Side-chain swaps in a nanobody against an ABM domain protein

Our target is an ABM domain-containing protein from Bacteroidota: MSTTAEIICVAAEWRTRPEHVDTICRLMREAATAVRAHEPGNLLYVAHQDPKDPAHFLFYEQYANQAALDAHVASAHYKELVAAQIVPLLTERNVTLYRLLA

Our starting binder is a nanobody, numbered sequentially along its chain: QVQLVESGGGLVQAGGSLRLSCAASGRIDSYYLLGWFRQAPGKERESVAAIFADGTITHYADSVKGRFTISRDNSKNTVYLQMNSLKPEDTAVYYCAALDLLRSSTRDVYNYWGQGTQVTVSS

A model of the two together, with the target as the first chain:
Amino acid sequence: MSTTAEIICVAAEWRTRPEHVDTICRLMREAATAVRAHEPGNLLYVAHQDPKDPAHFLFYEQYANQAALDAHVASAHYKELVAAQIVPLLTERNVTLYRLLA
Amino acid sequence: QVQLVESGGGLVQAGGSLRLSCAASGRIDSYYLLGWFRQAPGKERESVAAIFADGTITHYADSVKGRFTISRDNSKNTVYLQMNSLKPEDTAVYYCAALDLLRSSTRDVYNYWGQGTQVTVSS
Repeated sequence: MSTTAEIICVAAEWRTRPEHVDTICRLMREAATAVRAHEPGNLLYVAHQDPKDPAHFLFYEQYANQAALDAHVASAHYKELVAAQIVPLLTERNVTLYRLLA
Repeated sequence: QVQLVESGGGLVQAGGSLRLSCAASGRIDSYYLLGWFRQAPGKERESVAAIFADGTITHYADSVKGRFTISRDNSKNTVYLQMNSLKPEDTAVYYCAALDLLRSSTRDVYNYWGQGTQVTVSS
């Protein structure tokens, strides 16, 4: 399917300091709400917290195509929540892109 | 694949101004975040300000708001930090850094770092 071949999957793993865990949780929930409200090209945007390490997080994301992913990073909510508030609190950031296989 | 070179540091009296420049070589796409950081002796490195490659400013540290301005020259691969009303506590090595928001993996969060430029503010 040509649509499946265009889909871009993102695994964004973040670590923060223990004192920032509650702040990151709140910001991740706000980001998820904003993405769902404003990004028609986002197909999935799910926040996860590691049950064994509360300071370790994952966003798993899917976008219809490259233009949709570009729009996500260019969006006001991404810039205001993720770039301006989450990123400065992180101690580790690991972002990996995948094609949708199944 | 990106190299960053800072310049413009030096010695200045309190109340003075300096303008730091960061020249980037290599491709800087619109989804890159460009930032200034500083590290005083014996302290952890801290974020000062950041700007998207498209010119949108993301934040300033509370300690520099109203005094520092980050900017980017659209025609050049250069990021600036205008530092006004300098205080002795602004004394630090200042680093330019770049983050590929779509693809990055690093313990420092930002992918690329300059070598730093010293700023010393005397009382």

All the structures and binding changes here are computed predictions, not measurements.

1. We begin with V109L, using the starting binder as our template, the best design so far. Its Val109, in CDR3, lies along target residues Leu90 to Arg93. With this swap, the binder is predicted to bind less avidly. Leucine touches only the target's Pro88 and Leu90, so the longer side chain probably fits this stretch less snugly.

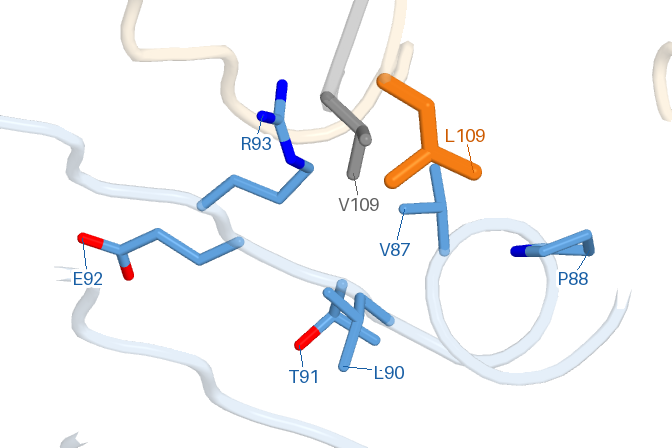
V109L near target residues Pro88 and Leu90 to Arg93, with the old side chain gray, the new one orange and the target blue. These views use one predicted model apiece and draw its polar contacts as dashes; some don't hold up in repeat predictions, and the text doesn't count them.

2. Next comes F52I+L99W. Phe52, in CDR2, rests against the target's Lys79 and Ala83, and Leu99, in CDR3, against its Arg93. The predicted consequence for complex formation is a large loss. No reliable binding arrangement emerges, and we cannot separate the effects of the two swaps.

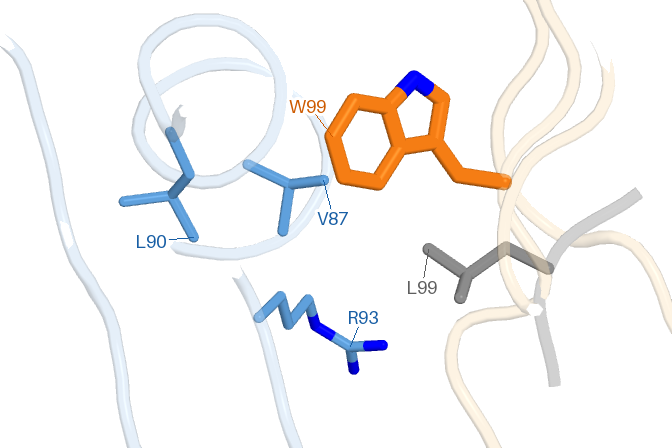
L99W with target residues Val87, Leu90 and Arg93.

3. In D54L we replace a CDR2 aspartate that forms a salt bridge with the target's Lys79. This mutant is expected to bind less avidly than the template. Leucine finds no lasting contact, and losing the charge pair is the likely cost.

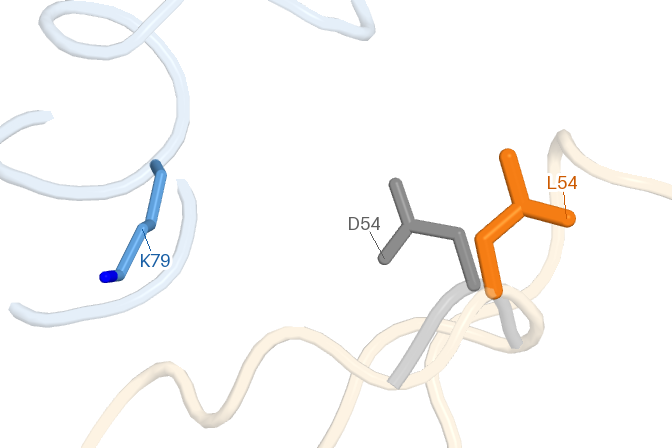
D54L beside the target's Lys79.

4. Now consider L99K+L102E, both in CDR3. Leu99 touches the target's Arg93, and Leu102 covers its helical residues Leu69 and Val73. With these swaps, the binder is predicted to bind far less avidly. Its placement becomes uncertain. Lysine near arginine and glutamate on a nonpolar patch are both plausible culprits.

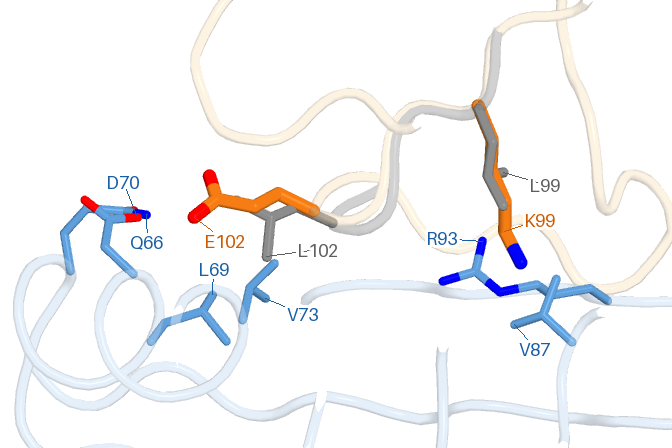
L99K+L102E laid onto the template's pose, with target residues Leu69, Asp70, Val73 and Arg93.

5. L99E+V109Q changes the leucine beside the target's Arg93 and the valine along its Leu90 to Arg93. We get a large predicted loss of binding. There is no trustworthy complex to inspect, but giving up nonpolar surface may outweigh any attraction between glutamate and arginine.

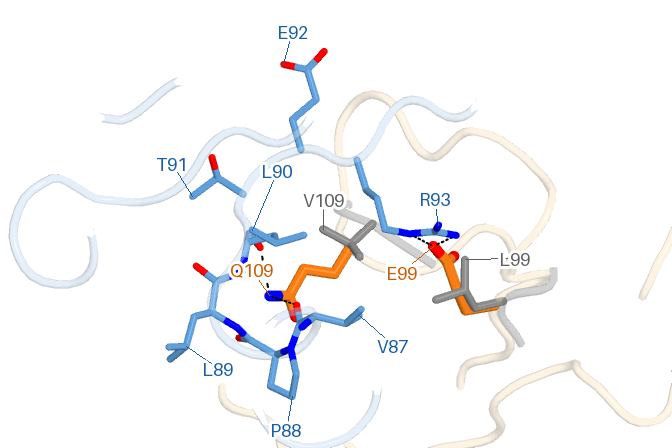
L99E+V109Q with target residues Val87 to Arg93.

6. F52W enlarges the ring that meets the target's Lys79 and Ala83. The mutant is expected to bind less avidly than the template. Tryptophan keeps those neighbors, but the binder's Leu101 loses its backbone hydrogen bond to the target's Arg93. Perhaps the extra bulk nudges CDR3 aside.

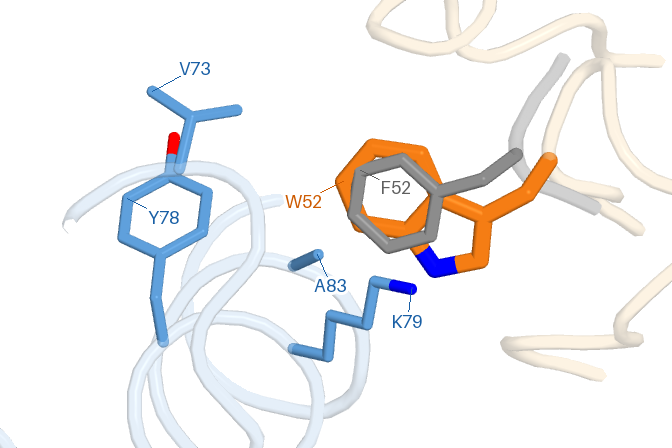
F52W with target residues Val73, Tyr78, Lys79 and Ala83.

7. We turn to L101F, in CDR3. Leu101 leans on the target's Tyr78 and makes that backbone bond to Arg93. With this swap, the binder is predicted to bind more avidly. Phenylalanine keeps both interactions and also reaches the target's Val73, Ala83 and Val87, apparently filling a hydrophobic hollow more completely. The binder's Val109 also gains a backbone hydrogen bond to the target's Arg93. This mutant becomes our template.

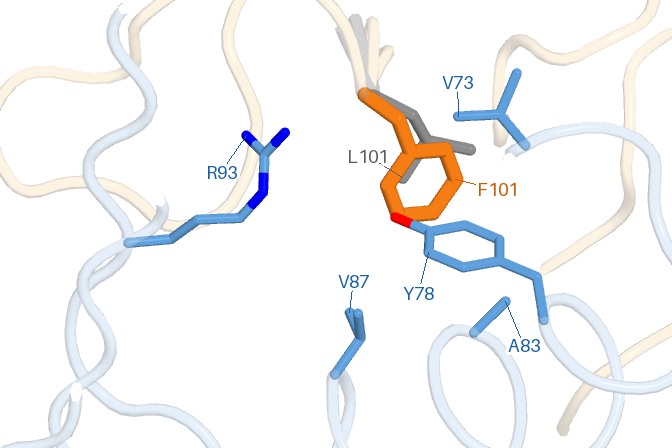
L101F among target residues Val73, Tyr78, Ala83, Val87 and Arg93.

8. L102Y puts a ring next door, where leucine covers the target's Leu69 and Val73. The computed result is a loss of affinity. Tyrosine adds a hydrogen bond to the target's Asp70, but the binder's Phe101 loses the target's Val87, and Val109 loses its backbone bond. The ring may be unsettling the loop.

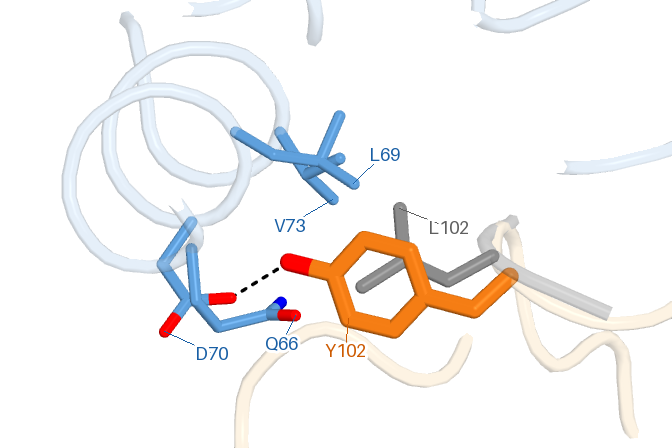
L102Y with target residues Leu69, Asp70 and Val73.

9. Take F101Y+R107Q. Phe101 occupies the hollow, while Arg107, also in CDR3, only grazes target residues Thr91 to Asn94. This mutant is expected to bind less avidly than the template. Tyrosine hydrogen-bonds to the target's Glu61 but gives up Ala83, Val87 and Arg93, while Gln107 makes backbone hydrogen bonds with the target's Arg93 and Asn94. The hydroxyl may pull the ring from its seat, though neither swap is tested alone.

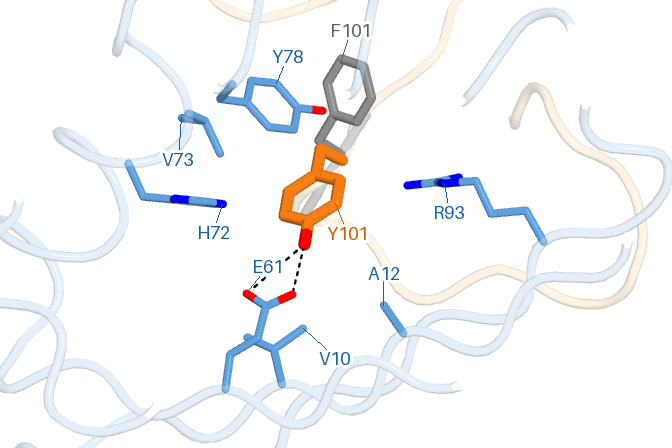
F101Y with target residues Glu61, Val73, Tyr78 and Arg93.

10. In F52W+D100I, we change the ring against the target's Lys79 and Ala83, plus a CDR3 aspartate with a backbone hydrogen bond to its Arg93. The binder is predicted to bind far less avidly. It finds no dependable orientation. F52W alone cost less on the earlier template, so losing Asp100 may add to the damage.

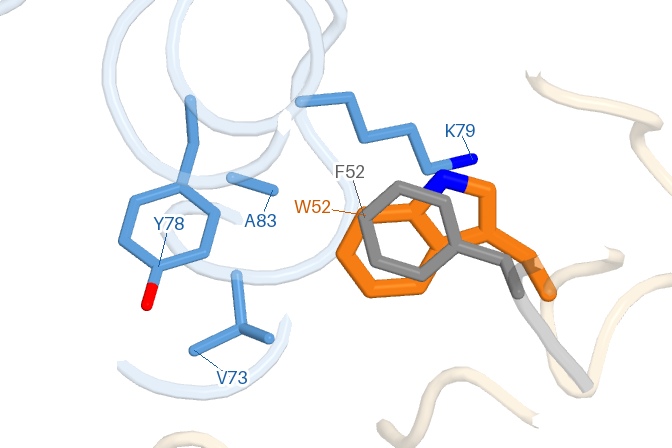
F52W near target residues Tyr78, Lys79 and Ala83.

11. L102F offers the target's Leu69 and Val73 a ring without a hydroxyl in place of leucine. The predicted effect on binding is a loss. Phenylalanine keeps both contacts and adds the target's Leu97, so contacts alone do not explain it. With tyrosine also losing, this site seems to prefer leucine's shape.

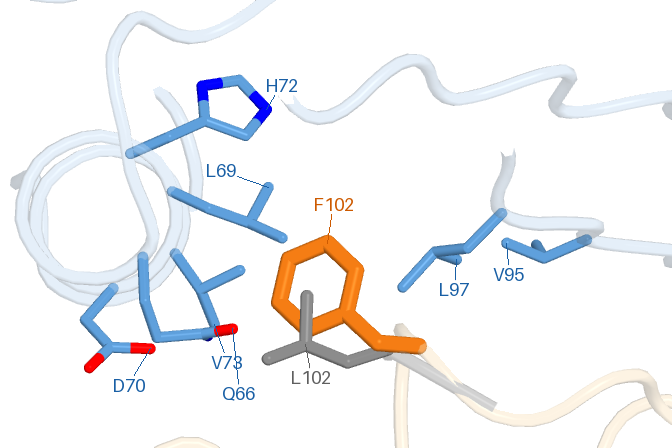
L102F with target residues Leu69, Val73 and Leu97.

12. We revisit V109L, now alongside Phe101. Valine spans target residues Leu90 to Arg93 and has its backbone bond to Arg93. The mutant is expected to bind far less avidly than the template. Leucine keeps the bond but again loses the target's Thr91. That suggests a poorer fit, though it hardly explains so large a drop.

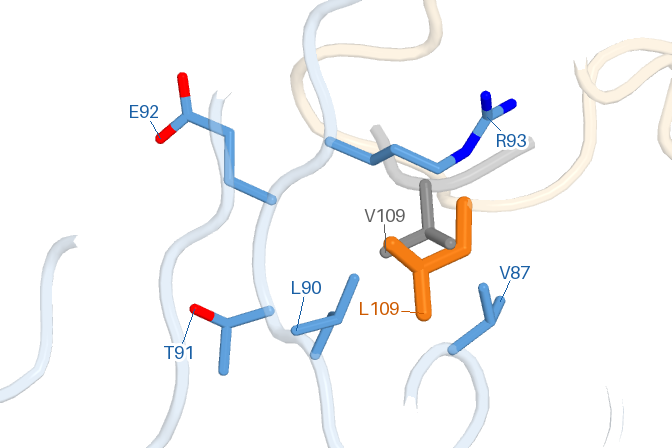
V109L with target residues Val87 and Leu90 to Arg93.

13. F52W+V109Q alters both the ring at the target's Lys79 and Ala83 and the valine along its Leu90 to Arg93. With this pair, the binder is predicted to bind far less avidly. It shifts on the target: tryptophan keeps its neighbors, glutamine has no steady partner, and the binder's His59 and Leu99 leave the target's Pro88 and Arg93, respectively. Valine may serve as an anchor, although both swaps could contribute.

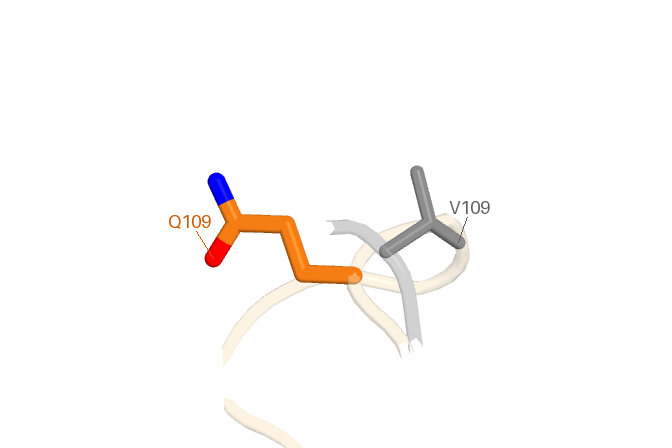
V109Q, with the template laid onto the mutant's pose.

14. D108K reverses the charge of a CDR3 residue that merely brushes the target's Arg93. The predicted consequence is essentially no difference, and we keep the template. Lysine stays just as peripheral, which probably explains the tolerance, although the binder's Ser105 and Arg107 pick up hydrogen bonds to the target.

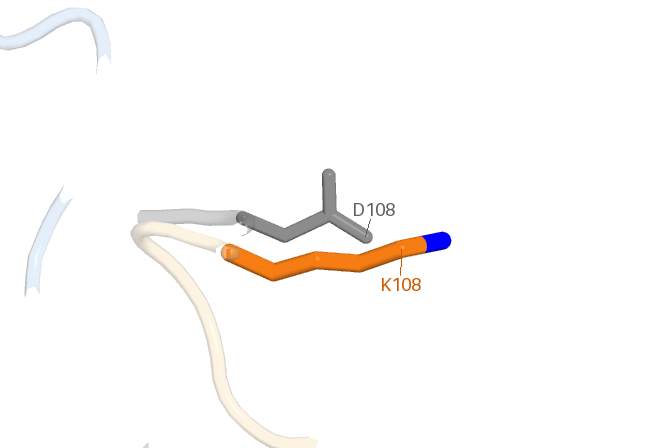
Close-up of the binder's D108K swap.

15. Here is F52I+L99Y. Phe52 meets the target's Lys79 and Ala83, and Leu99 now touches its Val87 and Arg93. This mutant is expected to bind far less avidly than the template. Isoleucine retains only Lys79, and tyrosine adds a hydrogen bond to Arg93. Meanwhile, the binder's His59, Phe101 and Leu102 lose the target's Pro88, Val87 and Leu69, respectively. Crowding at position 99 is one possible cause.

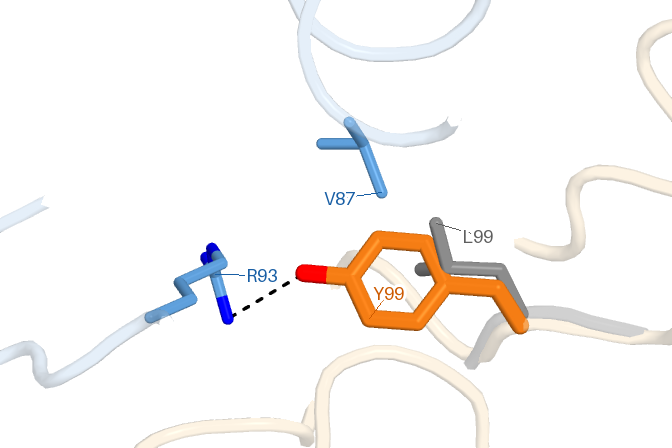
L99Y with target residues Val87 and Arg93, the template laid onto the mutant's pose.

16. F52V+R107K shrinks the side chain against the target's Lys79 and Ala83 and replaces the arginine skimming its Thr91 to Asn94. With these swaps, the binder is predicted to bind more avidly. Valine keeps Lys79, while the binder's Leu33 reaches the target's Ala83 and Val87, and its Ile57 reaches the target's Glu80. Lys107 forms backbone hydrogen bonds with the target's Arg93 and Asn94, though Val109 loses its own. A smaller residue 52 may let its neighbors settle closer, but similar contacts appear in mutants 9 and 15, and neither swap can claim the credit alone. We carry both into the template.

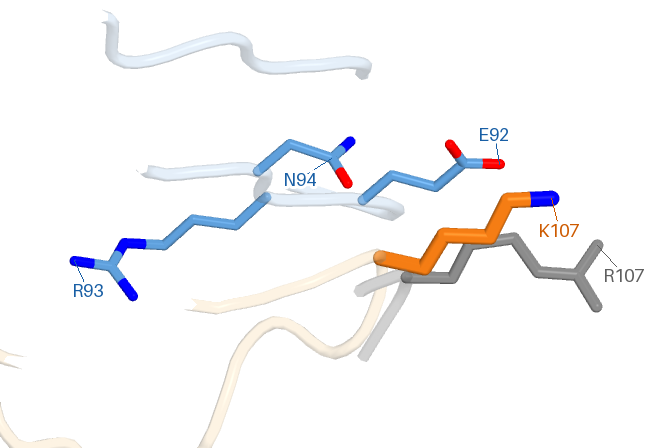
R107K with target residues Glu92, Arg93 and Asn94.

17. D54K replaces the aspartate paired with the target's Lys79. The computed outcome is a large loss of binding. The new lysine scarcely meets Lys79, and the binder's Phe101 loses the target's Ala83 and Val87. Repulsion has probably replaced attraction.

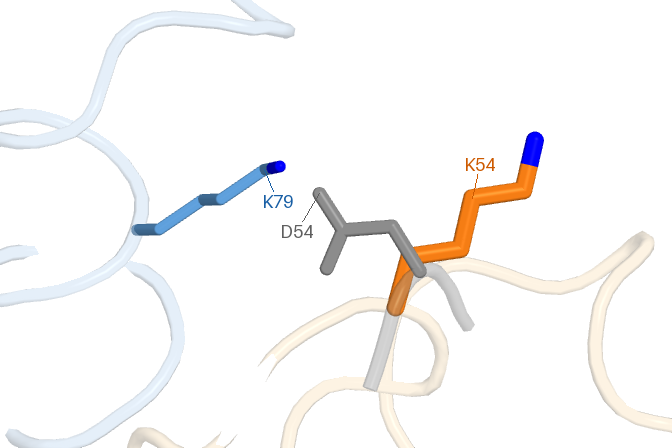
D54K beside the target's Lys79.

18. D54E lengthens that same partner of the target's Lys79 while keeping its charge. The mutant is expected to bind less avidly than the template. The salt bridge survives, so the contacts give no clear explanation. Aspartate's shorter reach may simply suit the spacing.

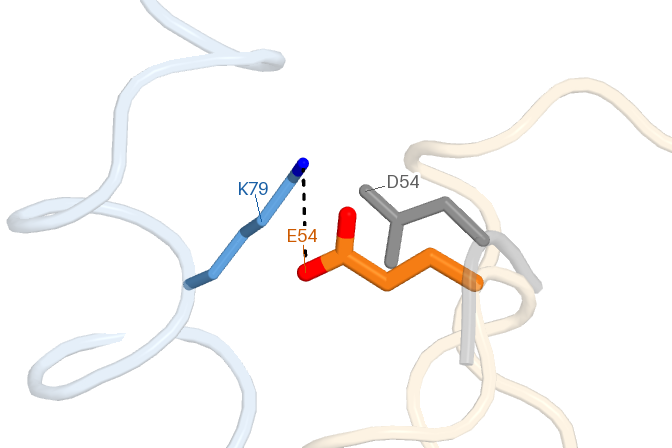
D54E beside the target's Lys79.

Our best design is therefore mutant 16, carrying F52V+L101F+R107K. It has a confidently modelled interface and is predicted to bind far more avidly than the starting binder: QVQLVESGGGLVQAGGSLRLSCAASGRIDSYYLLGWFRQAPGKERESVAAIVADGTITHYADSVKGRFTISRDNSKNTVYLQMNSLKPEDTAVYYCAALDFLRSSTKDVYNYWGQGTQVTVSS

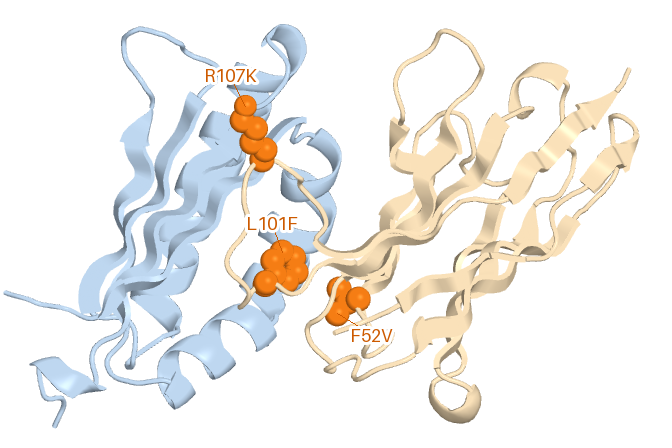
The final complex, with the target pale blue, the binder pale orange and the changed side chains as orange spheres.

So what does this target want? The predictions favor a well-fitted hydrophobic center: phenylalanine at binder position 101, among the target's Val73, Tyr78, Ala83 and Val87, flanked by leucines at 99 and 102. They favor compact valine at 109, along the target's Leu90 to Arg93, and aspartate at 54, opposite its Lys79. Valine at 52 and lysine at 107 are favored as a pair.

In the final model, the binder's Ser105 and Lys107 also hydrogen-bond along the target strand from Arg93 to Val95. Its Tyr31, Leu33, Ile57, His59 and Tyr110 lie against the helices, and framework Glu44 pairs with the target's Arg17, but none of these supporting positions is varied here. Binder position 108 tolerates a charge reversal.

The predictions argue against extra bulk at binder positions 52, 102 and 109, and against replacing Asp54, even with glutamate. They also caution against charged or bulky replacements for Leu99, though those appear only in pairs. Above all, an added hydrogen bond does not ensure better predicted binding when the hydrophobic fit suffers.